# Fitting a minibinder to a DUF2019 protein

How do you grip a surface that is greasy in some places and charged right next door? That is the problem posed by this largely helical site on a DUF2019 domain-containing protein from Bacteroidota. Leucines, methionines and aromatic rings lie among lysines and carboxylates, and a binder has to cover the nonpolar patches without stranding polar groups away from water.

Here is the target: MDKLITDYIELATNHVELLFDGDSKKANKIHKKLMDIVLKIRKDKSLHGLYFDLLENKIITVRMWTAVEFSNTFEEKALRKLIEIEKLDSILSLTAYSLIDSIKKGMIKKVNWIDE

And here is our starting minibinder, 94 residues long: MLVEKRLRLAREYLERSAEKNGGEVIEVDDDDDGARIIVLPDDDDDDYDFAYVREDEDDNDTVEFVFPPEMLSYLDEDEAEEIYDLIEEALEER

Predicted starting complex, target first:
């Protein structure tokens, strides 16, 4: 079902708006909902291809949060996406830098998205 | 310097959130670990807003930087617990 993918995109869109508004309390609550959606997508193998395609989504936080999920399975691709975001002059560059640093130092949870 | 610019941006973000939601931004230096923590306490949520910086002793310009708290969802449990312990210690000093 595409509903989980659509909900993920909507929540990530709301999340970026809240970050630019400077409302960390609401932004944190939205991100918790994003993580709940990711867990459901991970359990449903039929959605993994659609989720992978979100690495090329037009919305910056969709690309960012999706990239971190693939940091173990497709590290080089994930880092390229995060580096693009790090170059921006915005609050999102801080998060991208932190994600890149954590990935390179092996601090990120090991998650394997390759499924047949 | 890039580290100080990132800390300034993180502090500005947390101060804007304090203006909207209340609270006071706290900055703590941990001399023993060479760490700097900027935190906005949140009485209504279990998660705290923070930025955490620690320098790598092998590289003067390399900085361990964790921001925002959403990062804790992606970190290994041992790493996340260490960061939580540092944040809780900073809040106790208040």
């Amino acid at each position: 079902m595409d509903k989980l993918i659509t909900d993920y995109i909507e929540l990530a869109t709301n999340h970026v708006e809240l970050l630019f508004d400077g409302d960390s309390k609401k932004a944190n609550k939205i991100h918790k909902k994003l993580m709940d959606i990711v867990l459901k997508i991970r359990k449903d193998k039929s959605l993994h291809g659609l989720y992978f395609d979100l690495l090329e989504n037009k919305i910056i936080t969709v690309r960012m949060w999706t990239a971190v999920e693939f940091s173990n399975t497709f590290e080089e691709k994930a880092l390229r996406k995060l580096i693009e975001i790090e170059k921006l002059d915005s609050i999102l560059s801080l998060t991208a830098y932190s994600l890149i640093d954590s990935i390179k130092k092996g601090m990120i949870k090991k998650v394997n998205w390759i499924d047949e | 310097m890039l580290v100080e610019k990132r800390l300034r941006l993180a502090r500005e973000y947390l101060e804007r959130s304090a203006e909207k939601n209340g609270g006071e931004v706290i900055e703590v230096d941990d001399d023993d670990d060479g760490a700097r923590i900027i935190v906005l306490p949140d009485d209504d949520d279990d998660d705290y807003d923070f930025a955490y910086v620690r320098e790598d002793e092998d590289d003067n310009d390399t900085v361990e930087f964790v921001f925002p708290p959403e990062m804790l969802s992606y970190l290994d449990e041992d790493e996340a617990e260490e960061i939580y312990d540092l944040i809780e210690e900073a809040l106790e000093e208040r």

Every structure and binding outcome here comes from computation, and none has been measured. Each round makes mutations in the best binder so far, which we call the reference. They carry forward only if the variant beats it.

## The second helix and its surroundings

Round 1 is E70W+Y74M, both in the binder's second helix. E70 hydrogen-bonds to target H15, while Y74 hydrogen-bonds to target H31 and nestles against M35, W65, V68 and I108. The predicted verdict: destabilizing for binding. W70 makes broad contact but gives up the H15 bond, and M74's side chain rests only on target W65 and L99. Losing the tyrosine ring is a plausible cause, though we cannot separate the mutations.

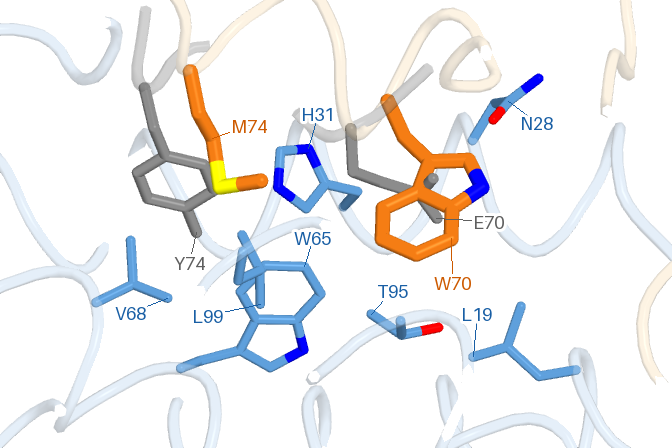
E70W+Y74M near target H31, W65 and L99, with old side chains gray, new ones orange and target residues blue. Dashes in these pictures mark polar contacts in a single prediction; some don't hold up in repeat predictions, and the text doesn't count them.

Round 2, E70Q+D76P, changes the same glutamate and a loop residue whose backbone bonds to that of target M107. This leaves an equally good binder in the model. Q70 lies against target N28 and H31, and P76 against M107. Both original hydrogen bonds are gone, so neither seems essential here.

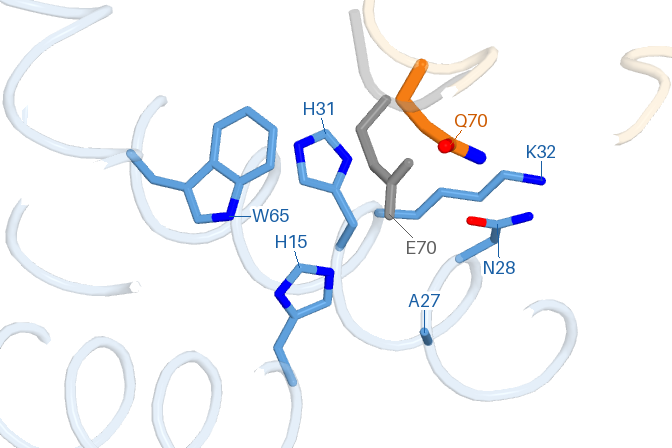
E70Q beside target H15, N28 and H31.

Round 3 is D49E+L75A. D49, on the third strand, hydrogen-bonds to target S24 and N28, and loop residue L75 leans on target M107. The computed verdict is an impaired binder. E49 keeps only the S24 bond, A75 hardly reaches M107, and binder S17 and N21 lose hydrogen bonds. Either disturbed polar geometry or thinner hydrophobic cover could be responsible.

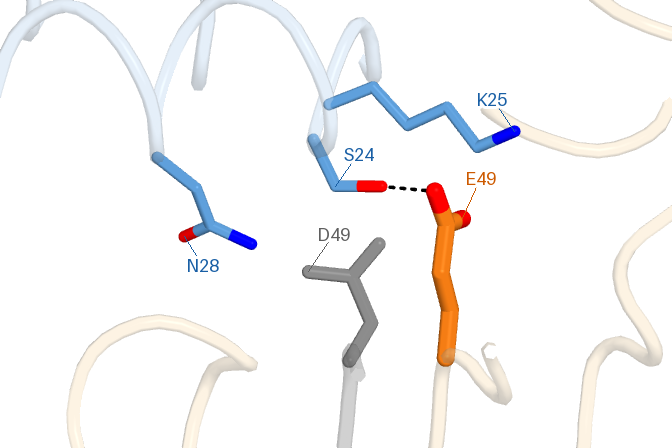
D49E with target S24, K25 and N28.

## The first helix and the sheet

Round 4 brings A10K+L40N. A10, in the first helix, grazes target L94, and L40, on the second strand, grazes target S24. Predicted binding goes down sharply, and no reliable complex emerges. Perhaps these nonpolar residues support the binder's own fold.

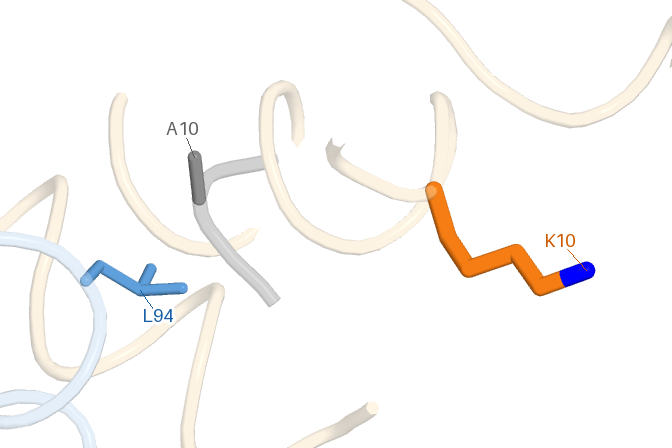
A10K laid onto the reference pose, near target L94.

Round 5 is R16Y+T62F. R16 in the first helix brushes target L19, F20 and G22, while loop residue T62 brushes target K105. The model's verdict: neutral for binding. Y16 settles against target D21 and G22, and F62 remains peripheral. These positions may be too exposed for a ring to add much.

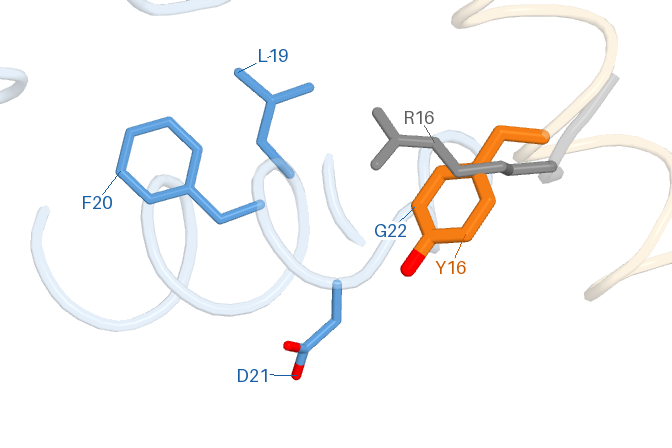
R16Y alongside target L19, F20, D21 and G22.

Round 6 combines L9M+V63L+L75F. L9 in the first helix touches target L94, V63 on the fourth strand skims Y97, D101 and K105, and L75 meets M107. That leaves predicted binding about as strong as before. M9 adds target S90, the backbone of L63 bonds to target Y97, and F75 spreads across target S102, M107 and I108. There seems to be room for bulk, without a net reward.

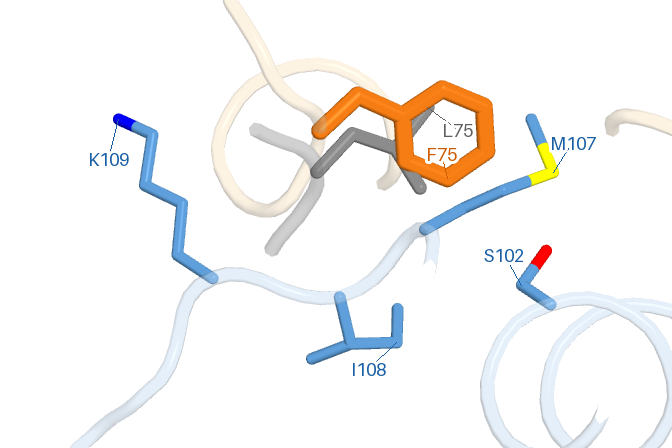
L75F among target S102, M107 and I108.

Round 7 is Y13L+E79D. Y13 extends from the first helix between target L19, G22, S24 and I91, and E79 in the third helix touches target M107. The prediction is a severely impaired binder, with no dependable pose. I suspect leucine cannot replace the broad, flat ring, although shortening E79 may contribute.

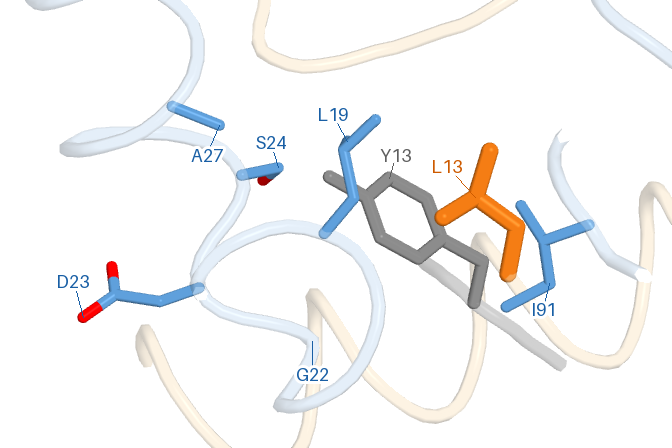
Y13L with target L19, G22, S24 and I91.

Round 8 tries S17K+E64D. S17 in the first helix hydrogen-bonds to target G22 and S24, whereas E64 on the fourth strand has no consistent partner. Modelled binding drops steeply, and the binder's placement becomes uncertain. A long lysine probably cannot fit where serine approaches the target backbone so closely.

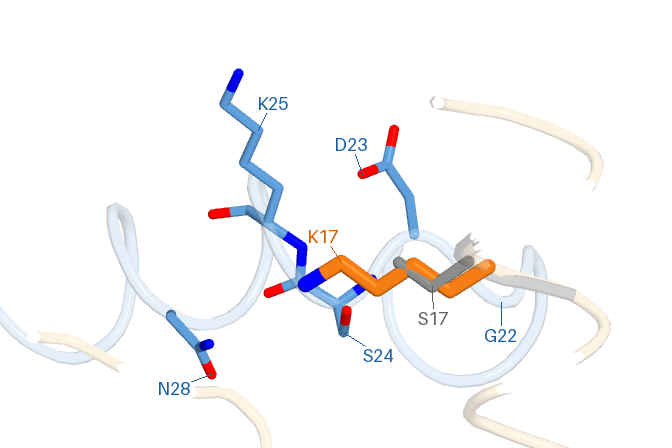
S17K laid onto the reference pose, by target G22, D23 and S24.

Round 9 is N21K+L40K+F65Y. N21 in the first helix bonds to target D23 and touches K25. On the sheet, L40 just reaches target S24, and F65 just reaches target S98 and D101. The predicted verdict: strongly destabilizing. With no trustworthy complex, we can only guess at repulsion from target K25 or damage to the binder's core.

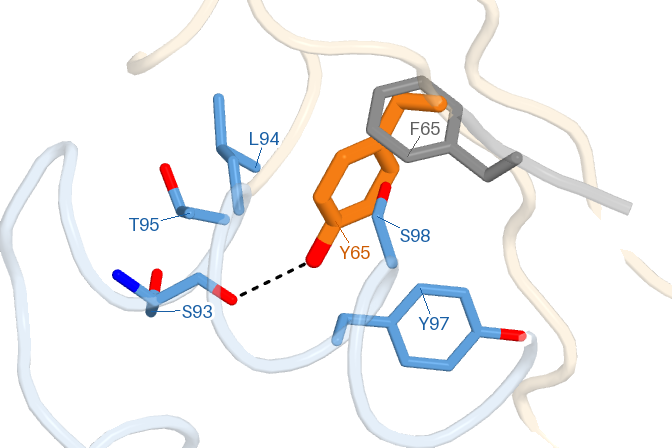
F65Y near target L94, Y97 and S98.

Round 10, S17T+D42S, alters the serine beside target G22 and S24, plus a loop aspartate lightly touching target K25. It leaves a far weaker predicted binder, again without a settled pose. Both replacements of S17 add bulk, which suggests a tight space, though the lost negative charge could matter too.

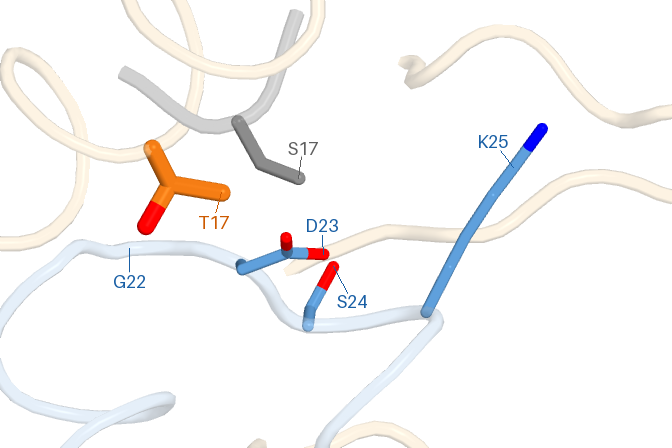
S17T next to target G22, S24 and K25.

## The rim of the interface

Round 11, still on the starting design, is L9M+E64D+D76E. L9 touches target L94, E64 lacks a regular partner, and D76 bonds to the backbone of target M107. The computed verdict is an improved binder, and it becomes the reference. D64 forms a salt bridge with target K105 despite nearby D101, E76 keeps the backbone bond and adds target K109, and M9 makes only glancing contact. The new lysine contacts may explain the gain. Finding E64D here also points toward S17K as the trouble in round 8.

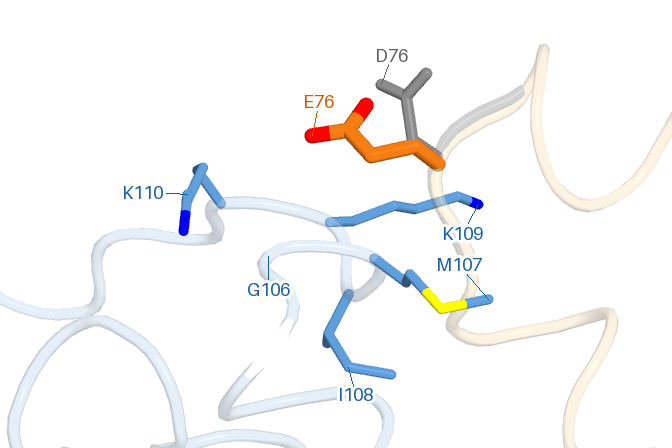
D76E beside target M107 and K109.

Round 12 is Y13F+E70Y. Y13 sits between target L19 and I91, while E70 bonds to target H15 and touches N28, H31 and W65. Predicted binding stays put. F13 keeps the same neighbours, and Y70 preserves the H15 bond. So at binder position 13, the ring seems to matter more than the hydroxyl.

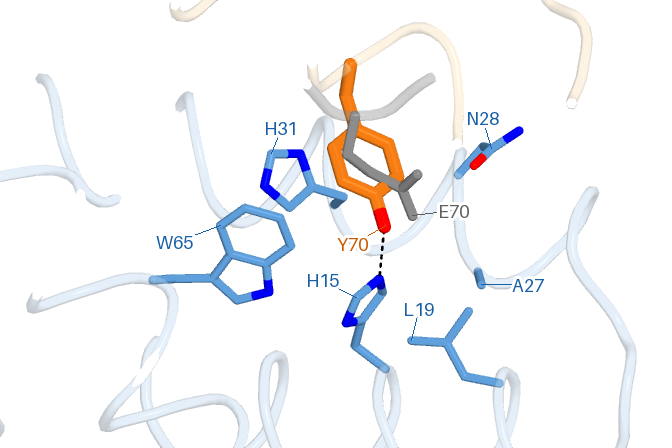
E70Y among target H15, N28, H31 and W65.

Round 13 makes V63G+P69R. The backbone of V63 now bonds to target K105, and P69 in the second helix scarcely meets target N28. The model's verdict: stabilizing for binding, so both mutations join the reference. G63 retains its bond, and R69 lies against N28, although close to the positive charge of target K32. Added contact or a more flexible backbone may outweigh that repulsion.

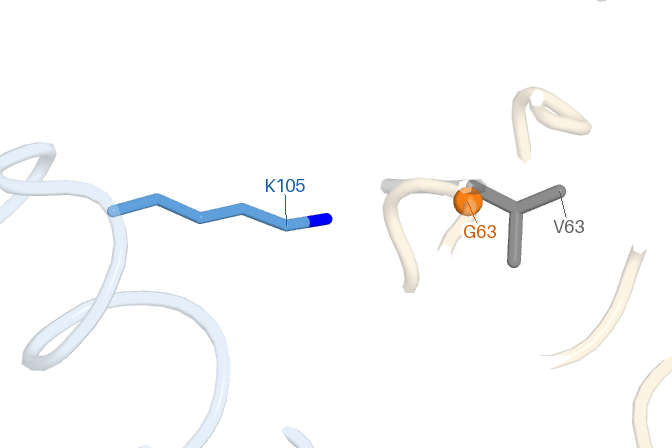
V63G next to target K105.

Round 14 is R6E+E76P. R6 in the first helix lies along target L94 and Y97, hydrogen-bonding to the latter, and E76 engages target M107 and K109. This leaves a much weaker binder in the prediction. E6 loses Y97, and P76 loses the backbone bond and K109. Since proline was tolerated in round 2, R6E is the likelier cause, though the background has changed.

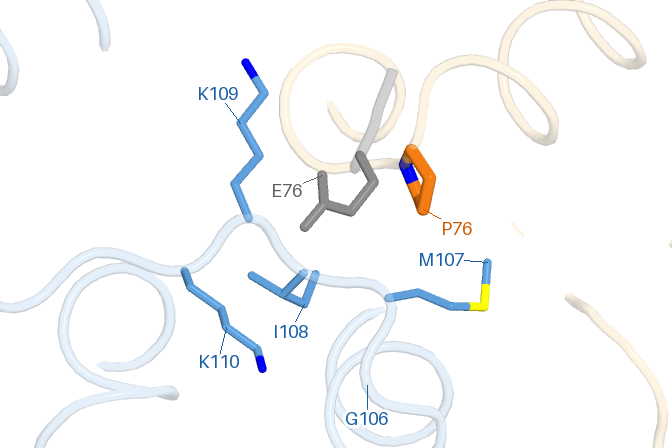
E76P by target M107, I108 and K109.

## The hydrophobic patch under the second helix

Round 15 is Y74S+L75G. Y74 fills the space around target H31, M35, W65, V68 and I108, and L75 covers target M107. The predicted verdict is a badly impaired binder. S74 touches only I108, G75 has no lasting contact, and the binder shifts on the target. Together, the original side chains probably act as an anchor.

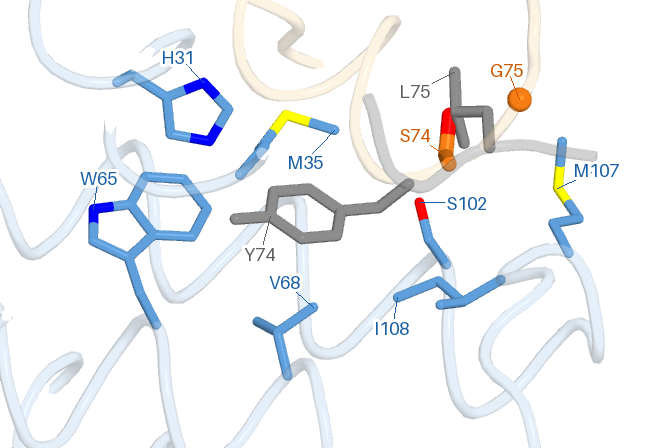
Y74S+L75G with target H31, M35, W65, M107 and I108.

Round 16 tries M71F+L75V. M71 in the second helix rests on target S98 and L99, and L75 on target M107. Computed binding goes down a long way. F71 adds target S102, but V75 has only faint contacts, and binder R6 and G63 lose hydrogen bonds. Valine may be too short, or the rigid ring may wedge the surfaces apart.

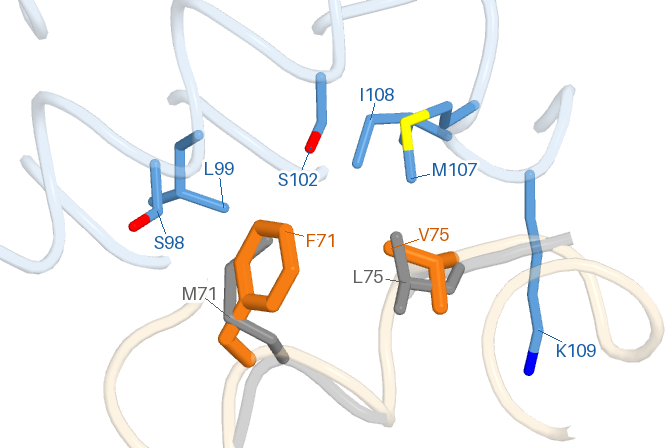
M71F+L75V near target S98, L99, S102 and M107.

## The lysine-rich flank

Round 17 is N21D+E55P. N21 bonds to target D23 and touches K25, while E55 on the third strand has no regular target contact. The predicted verdict: stabilizing for binding, and we have a new reference. Binder D21 forms a salt bridge with K25, a plausible source of the gain. P55 still has no partner, so contacts cannot tell us its contribution.

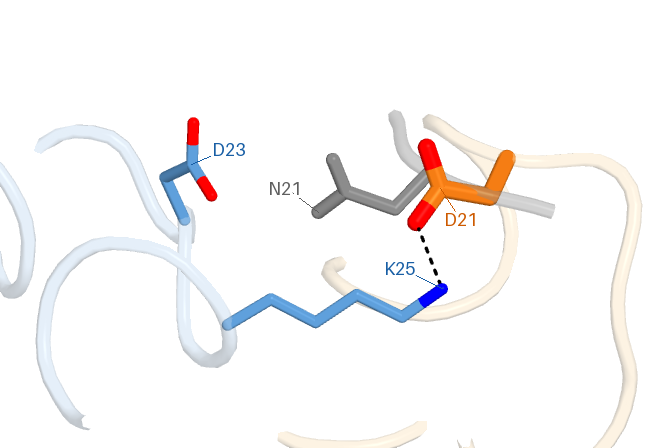
N21D beside target D23 and K25.

Round 18 is D42Y+E70R. D42 also pairs with target K25, and E70 bonds to target H15 beside H31 and W65. The mutations leave an equally good predicted binder, so the reference stands. Y42 hydrogen-bonds to target S24, N28 and the K25 backbone, and R70 bonds to target N28. These gains may be offset by losing the H15 bond and the salt bridges to K25.

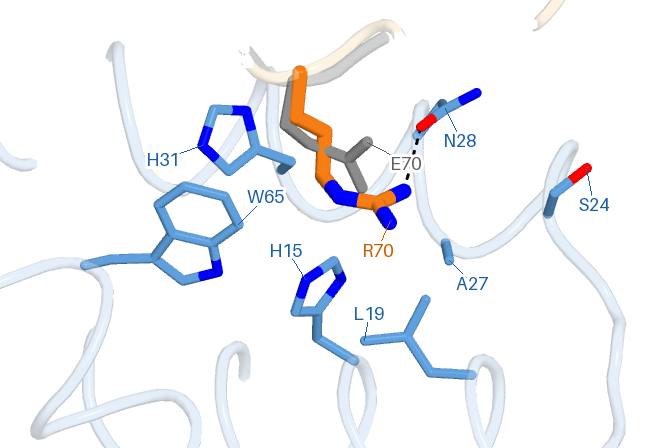
E70R among target H15, N28, H31 and W65.

## The whole interface

The best design is the one from round 17, carrying L9M+N21D+E55P+V63G+E64D+P69R+D76E. It is predicted to bind far better than the start, with a confidently modelled interface.

Its sequence is: MLVEKRLRMAREYLERSAEKDGGEVIEVDDDDDGARIIVLPDDDDDDYDFAYVRPDEDDNDTGDFVFPREMLSYLEEDEAEEIYDLIEEALEER

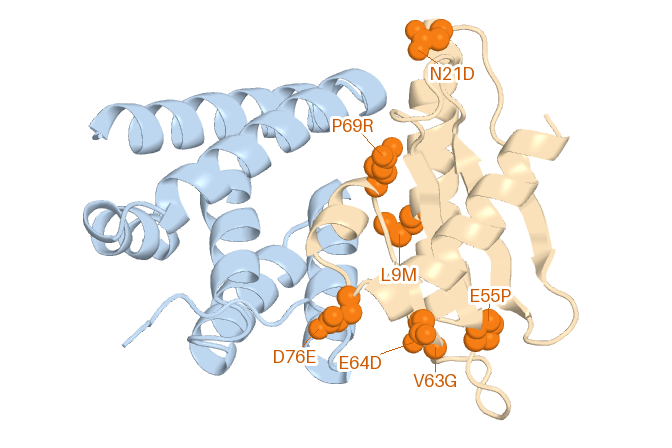
The whole final complex, with the target pale blue, the binder pale orange and side chains that differ from the start as orange spheres.

So what does this target want? The predictions favor aromatic anchors: tyrosine or phenylalanine at binder position 13, against target L19 and I91, and tyrosine at 74, against target H31, M35 and W65. They favor a large hydrophobic residue, leucine or phenylalanine, at binder position 75 over target M107. They also favor keeping the binder's flexible M71, its long R6 along target Y97, and its small S17 beside target G22 and S24.

Around those contacts, the favored design offers carboxylates to lysines: binder D21 and D42 to target K25, binder D47 to target K32, and binder D64 to target K105. Binder position 70 is more forgiving, accepting glutamine, tyrosine or arginine.

Because the mutations came in groups, these assignments remain inferences. Still, the predictions argue against enlarging binder position 17, shrinking 13, 74 or 75, reversing the charge at 6, or making 10 and 40 polar.